Side-chain changes in a minibinder for a mycobacterial cytidylyltransferase

The starting design was an 85-residue minibinder that paired one of its strands with a strand of its target, 2-C-methyl-D-erythritol 4-phosphate cytidylyltransferase from Mycobacteriaceae. All structures and effects on binding were computed, and none was tested by experiment.

Target sequence: MNVTAILPLPADLDPRPEAVFTPVAGMSPLSRILEGLRPCAEVVVVTAWELMPSVRAALPDRAGEIAAGQGFSLKLVAAEPAAGRAQCVAAALAEIDRDAPVLLHDIEWPVVPPNLVDRIRDALTEGASAAWPTLPVTDSVKAVDAAGSVTATVDRAMLRSVQYPRGYAAGTLTTLLAEDTDGTFDDLALTLSAGLRPTLVEGDAEAVTVELPRDSGYLSAVLQSAQNPPGR

Starting binder sequence: MVEERLAALFRYVRRVERLSPDALAFYPELRGEEGRFLVVLSEDGELFLYVERRRADPRVVAEALREIPRVAEEIREALRERARR

Leu49 and Val51, in the binder's fourth strand, formed backbone hydrogen bonds with target Met158, Arg160 and Val162. Binder Leu19, Leu38 and Val40 covered a helical patch around target Leu192, while binder Asp22 and Arg36 formed salt bridges with target Arg197 and Asp186, respectively. Below, residues numbered above 85 are the target's, and the rest are the binder's unless stated otherwise.

1. With valine in place of Phe26 and leucine in place of Ala62, predicted affinity increased. The longer side chain at 62, in the second helix, reached Val141, where alanine had no lasting contact. Position 26 stayed off the target. Added hydrophobic packing may have helped, though neither change was tested alone. This mutant became the current lead.

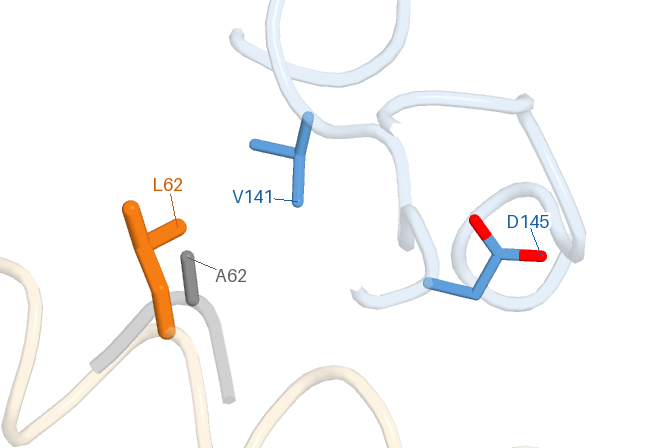
Leucine in place of Ala62 near Val141 and Asp145, with the old side chain gray, the new one orange and target residues blue. Only one of the repeated predictions is pictured each time, with dashes for its possible hydrogen bonds; the text counts only contacts that most of the models share.

2. Glutamate in place of Phe48 and phenylalanine in place of Tyr50 gave a predicted equivalent binder. In the fourth strand, position 48 gave up most of its contact with Met158, while the ring at 50 kept Arg160, Val162 and Leu200 and added Trp132. The current lead stood.

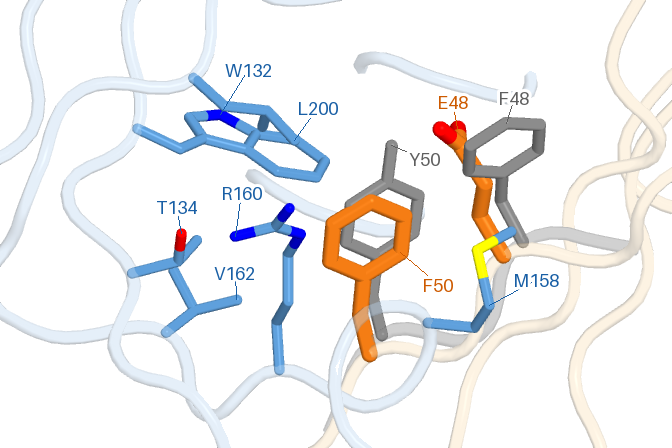
Phenylalanine in place of Tyr50 and glutamate in place of Phe48, with Trp132, Met158 and Val162.

3. The mutant with proline in place of Tyr50, serine of Glu52, tryptophan of Arg53 and asparagine of Pro69 showed greatly reduced predicted binding. The binder shifted, losing Glu52's salt bridge to Arg166 and the backbone bonds from Leu49 to Met158 and Val51 to Arg160. Proline suits strands poorly and may have disturbed the pairing.

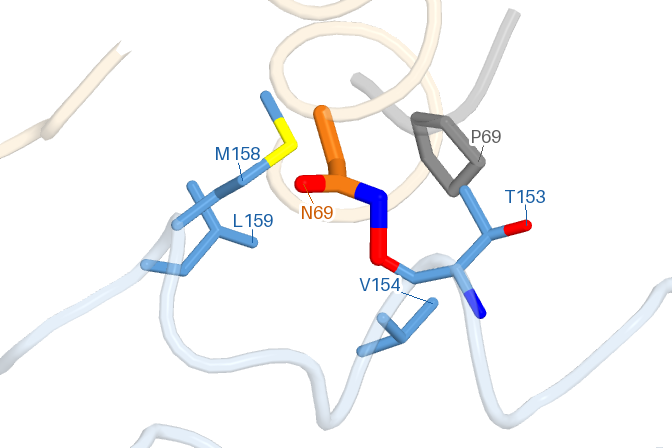
Asparagine in place of Pro69 near Val154 and Leu159, with the old binder laid onto the new pose.

4. Threonine in place of Arg36, alanine of Arg53, glutamate of Arg54 and valine of Ala72 were predicted to make a much worse binder. Arg36 had paired with Asp186, and Arg53 had rested against Trp109. The mutant could not be placed reliably, so any role for those contacts remained conjecture.

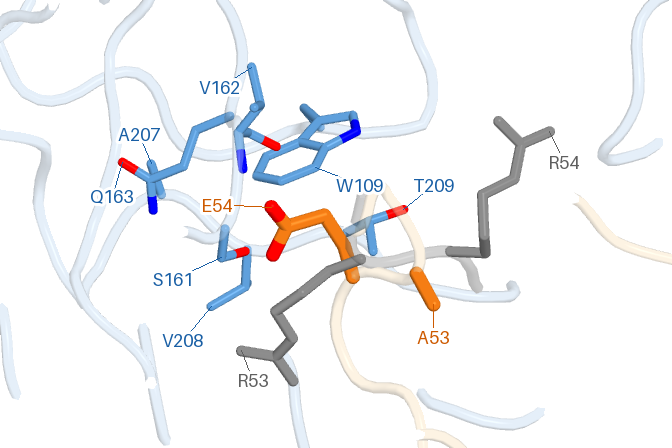
Alanine in place of Arg53 and glutamate in place of Arg54, laid onto the earlier pose near Trp109 and Thr209.

5. With phenylalanine in place of Leu38 and aspartate in place of Glu52, computed affinity fell sharply. Both positions lost Leu188, although Asp52 still paired with Arg166. The new third-strand ring reached Trp132 and Leu200, and the binder shifted, taking Leu19 and Val40 off Leu192. The ring may have been too bulky for leucine's site.

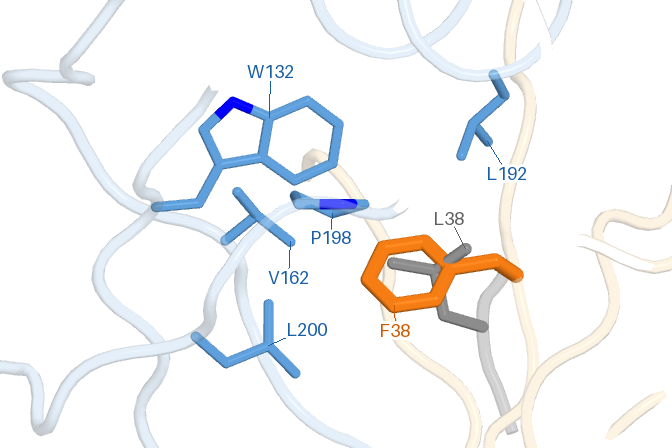
Phenylalanine in place of Leu38 near Trp132, Leu192 and Leu200, with the old binder laid onto the new pose.

6. Glutamate in place of Phe48, phenylalanine of Tyr50, isoleucine of Val51 and alanine of Leu65 gave a predicted improvement in binding. Ile51 kept the strand pairing and reached Leu159, which the smaller Ala65 only grazed. Phe50 added Thr134, and in the shifted pose Leu41's backbone bonded to Arg197. The changes at 48 and 50 had been neutral together, suggesting a contribution from 51, 65 or both. This mutant became the current lead.

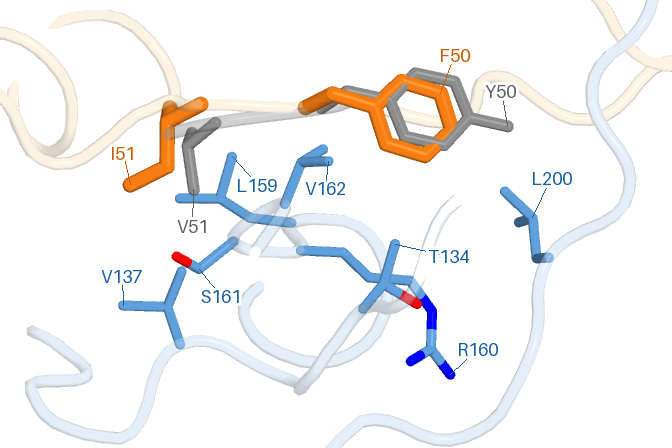
Isoleucine in place of Val51 and phenylalanine in place of Tyr50, with Thr134, Leu159 and Val162.

7. The mutant with methionine in place of Ser20 and isoleucine in place of Phe50 showed far weaker predicted binding. No trustworthy pose emerged. Ser20 had only brushed Leu192 and Ser193, whereas Phe50 had spanned Thr134, Arg160, Val162 and Leu200, making loss of the broad ring the likelier cause.

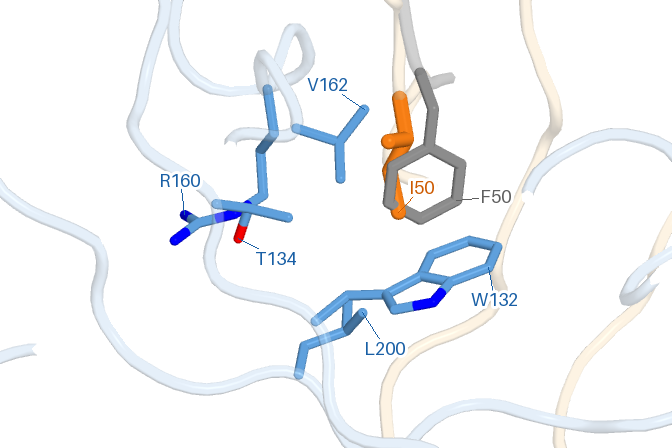
Isoleucine in place of Phe50, with Thr134, Arg160, Val162 and Leu200.

8. Proline in place of Asp57 and methionine in place of Pro69 were predicted to be roughly neutral. Loop position 57 stayed off the target, and helix position 69 traded a glancing contact with Asp155 for one with Met158. The pose shifted and Arg55 lost its salt bridge to target Asp14, without evident cost. Neither change was kept.

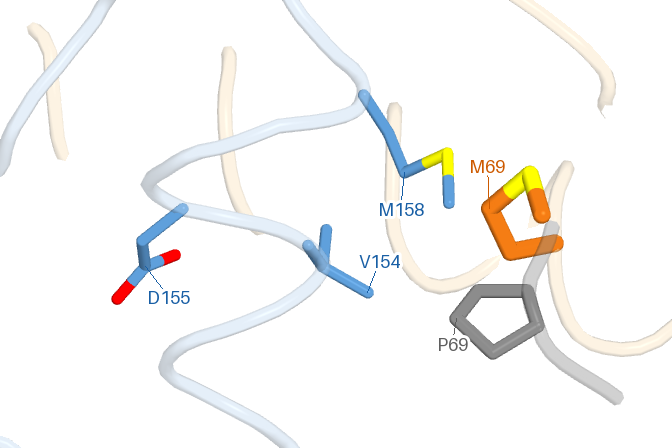
Methionine in place of Pro69, near Asp155 and Met158.

9. With glutamine in place of Ser42, arginine of Ile51, glutamate of Arg54 and lysine of Arg55, predicted affinity decreased. Arg51 preserved the strand pairing, but loop position 54 exchanged salt bridges with Asp106 and Glu108 for a hydrogen bond to Ser161. Charge reversal beside these acids may have hurt, even though Lys55 took up Glu108. Leu41 also lost its bond to Arg197.

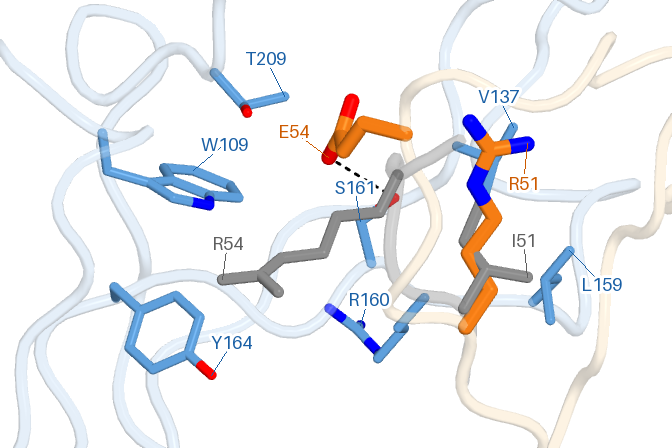
Arginine in place of Ile51 and glutamate in place of Arg54, with Val137, Leu159 and Ser161.

10. Glutamate in place of Leu41, aspartate of Ser42, valine of Ile51 and proline of Arg53 gave a binder computed to be about equivalent. Glu41 retained the backbone bond to Arg197, and Pro53 lay against Trp109. Valine, β-branched like isoleucine, kept the same contacts, so reaching Leu159 did not require isoleucine. The current lead stood.

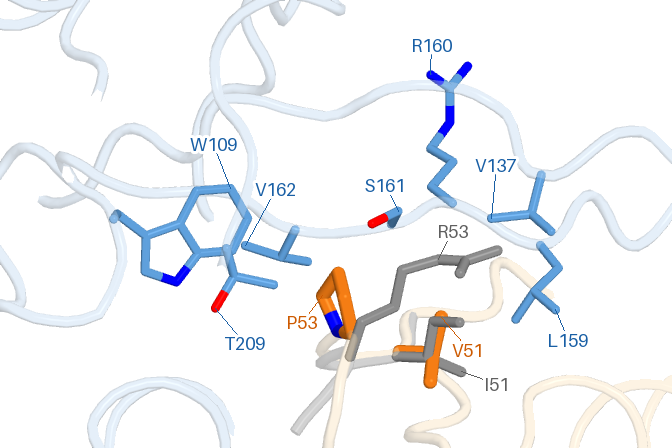
Valine in place of Ile51 and proline in place of Arg53, with Trp109, Leu159 and Ser161.

11. The mutant with glutamate in place of Leu41 and glutamine in place of Ala65 showed reduced predicted binding. Gln65 pressed against Leu159, and position 41 lost its backbone bond to Arg197. Since Glu41 had been tolerated in the previous mutant, the larger, polar glutamine beside a hydrophobic residue was the likelier cause.

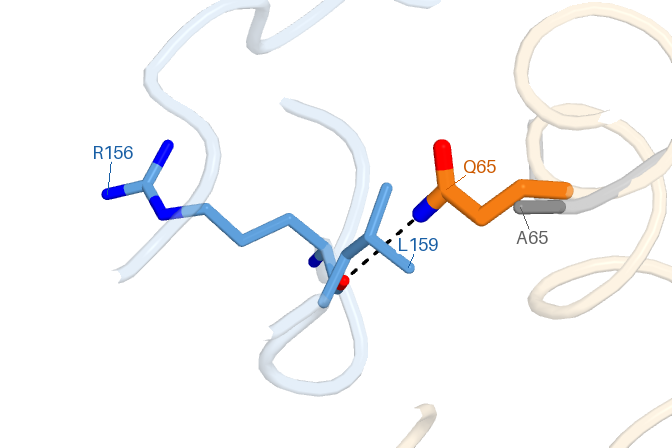
Glutamine in place of Ala65, near Arg156 and Leu159.

12. Tyrosine in place of Leu19 and phenylalanine in place of Leu38 were expected to make a much worse binder. First-strand position 19 left Leu192 for Ser193, and Phe38 added Ala189. Elsewhere, Ala23 lost Leu192 and Phe50 lost Thr134. The rings may have fitted this target helix less closely than the leucines.

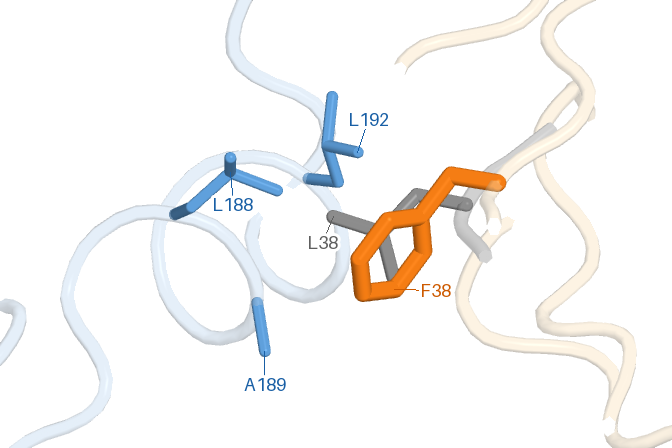
Phenylalanine in place of Leu38, with Leu188, Ala189 and Leu192.

13. With isoleucine in place of Glu43, tyrosine of Glu52, valine of Arg53 and alanine of Arg55, modelled affinity dropped steeply. Tyr52 took up the backbone bonds to Arg160 and Val162 formerly made by Ile51, suggesting that the strand had slipped in register. The salt bridges to target Arg166 and Asp14 disappeared.

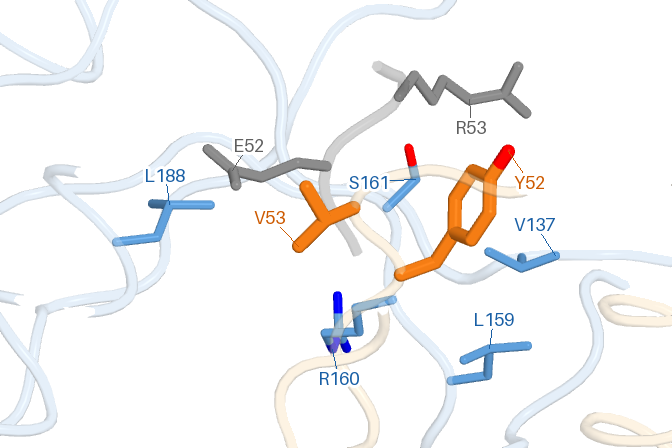
Tyrosine in place of Glu52 and valine in place of Arg53 near Arg160 and Leu188, with the old binder laid onto the new pose.

14. Phenylalanine in place of Glu48, leucine of Ile51, glycine of Arg55 and isoleucine of Leu79 gave a binder predicted to be impaired. Phe48 regained packing against Met158, and Leu51 kept the pairing. Position 55 traded its salt bridge with target Asp14 for a backbone bond to Arg214, and Leu41 lost its bond to Arg197. No single cause could be separated.

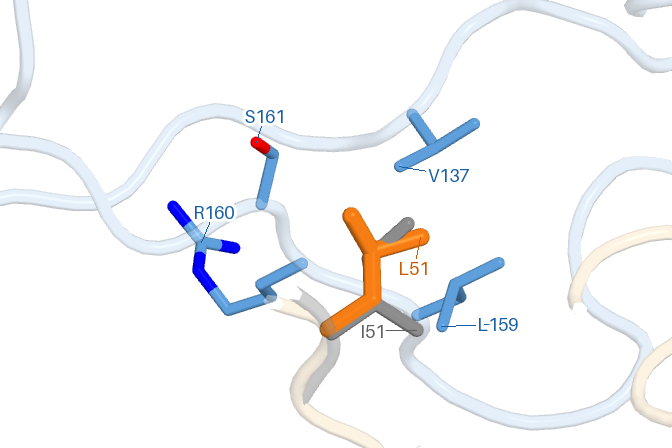
Leucine in place of Ile51, with Leu159, Arg160 and Ser161.

15. The mutant with glutamate in place of Asp22, leucine of Arg36, proline of Glu48 and lysine of Glu52 showed severely reduced predicted binding. Its placement was too uncertain to interpret. Plausible causes included removing the charged partners of Asp186 and Arg166 and putting proline in the pairing strand.

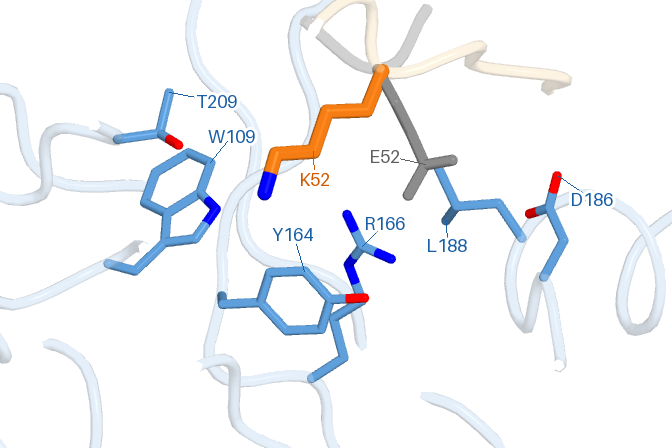
Lysine in place of Glu52, with Arg166, Asp186 and Leu188.

16. Methionine in place of Gly35 and aspartate in place of Ser42 were computed to be about neutral. Loop position 35 had no lasting contact before or after, and Asp42, despite its complementary charge, only skimmed Arg197, as serine had. Neither change was kept.

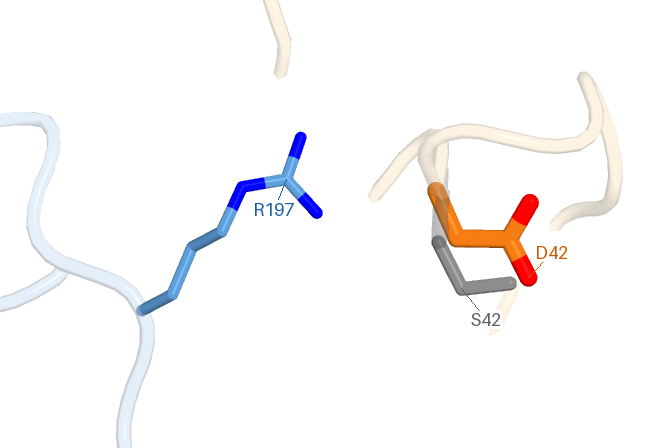
Aspartate in place of Ser42, near Arg197.

17. With asparagine in place of Asp22, phenylalanine of Leu49, methionine of Glu52 and glutamate of Arg53, predicted affinity decreased greatly. Phe49 kept leucine's contacts and Met52 still met Leu188, but the salt bridges to Arg197 and Arg166 were gone. With that packing preserved, lost charge pairing seemed the best explanation.

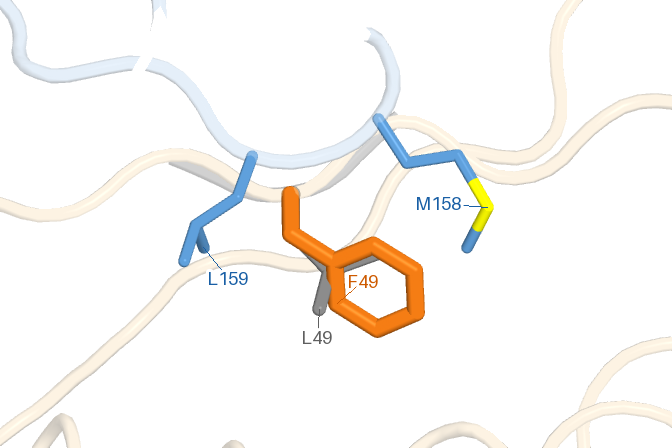
Phenylalanine in place of Leu49, with Met158 and Leu159.

18. Lysine in place of Asp22, valine of Leu38, asparagine of Ser42 and histidine of Glu43 were predicted to make a far worse binder. Positions 22, 42 and 43 all parted from Arg197, which may have repelled the lysine, and Leu41's bond to it broke. Val38 still met Leu188 and Leu192, but Leu19 and Ala23 lost Leu192.

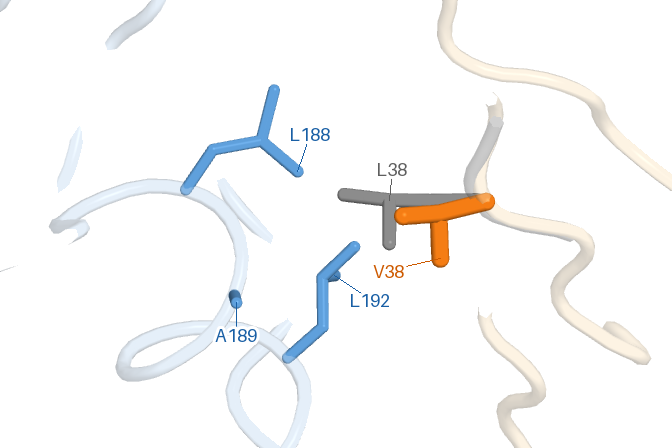
Valine in place of Leu38, with Leu188, Ala189 and Leu192.

The best design overall was mutant 6, carrying Val26, Glu48, Phe50, Ile51, Leu62 and Ala65. It was predicted to bind far better than the starting design, with a confidently modelled interface.

Final binder sequence: MVEERLAALFRYVRRVERLSPDALAVYPELRGEEGRFLVVLSEDGELELFIERRRADPRVVLEAAREIPRVAEEIREALRERARR

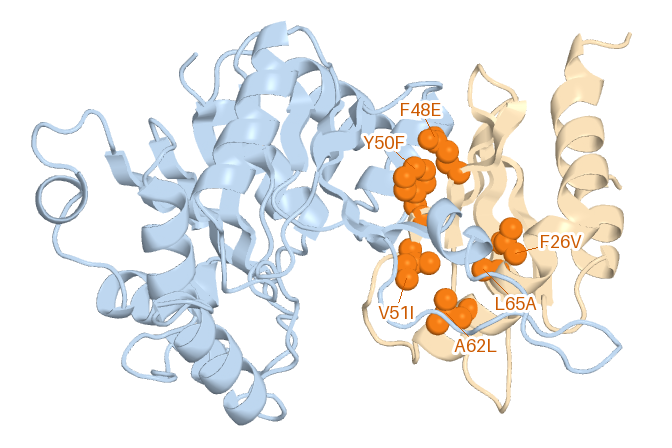
The final complex, with the target pale blue, the binder pale orange and side chains that differ from the start as orange spheres.

For this target, the predictions favored a binder strand paired through positions 49 and 51 with target Met158 to Val162. They preferred an aromatic ring at 50, isoleucine or valine at 51, and perhaps a small residue at 65 beside Leu159. Leucines at 19 and 38 suited the hydrophobic helix around Leu192.

Around this core they favored complementary charges: Asp22 for Arg197, Arg36 for Asp186, Glu52 for Arg166, and Arg54 for Asp106 and Glu108. Every mutant that lost the backbone bond from position 41 to Arg197 also fared worse. Because changes always came in groups, each preference is an inference, but the predictions argued against proline in the pairing strand, aromatic rings at 19 and 38, and removing or reversing those charges.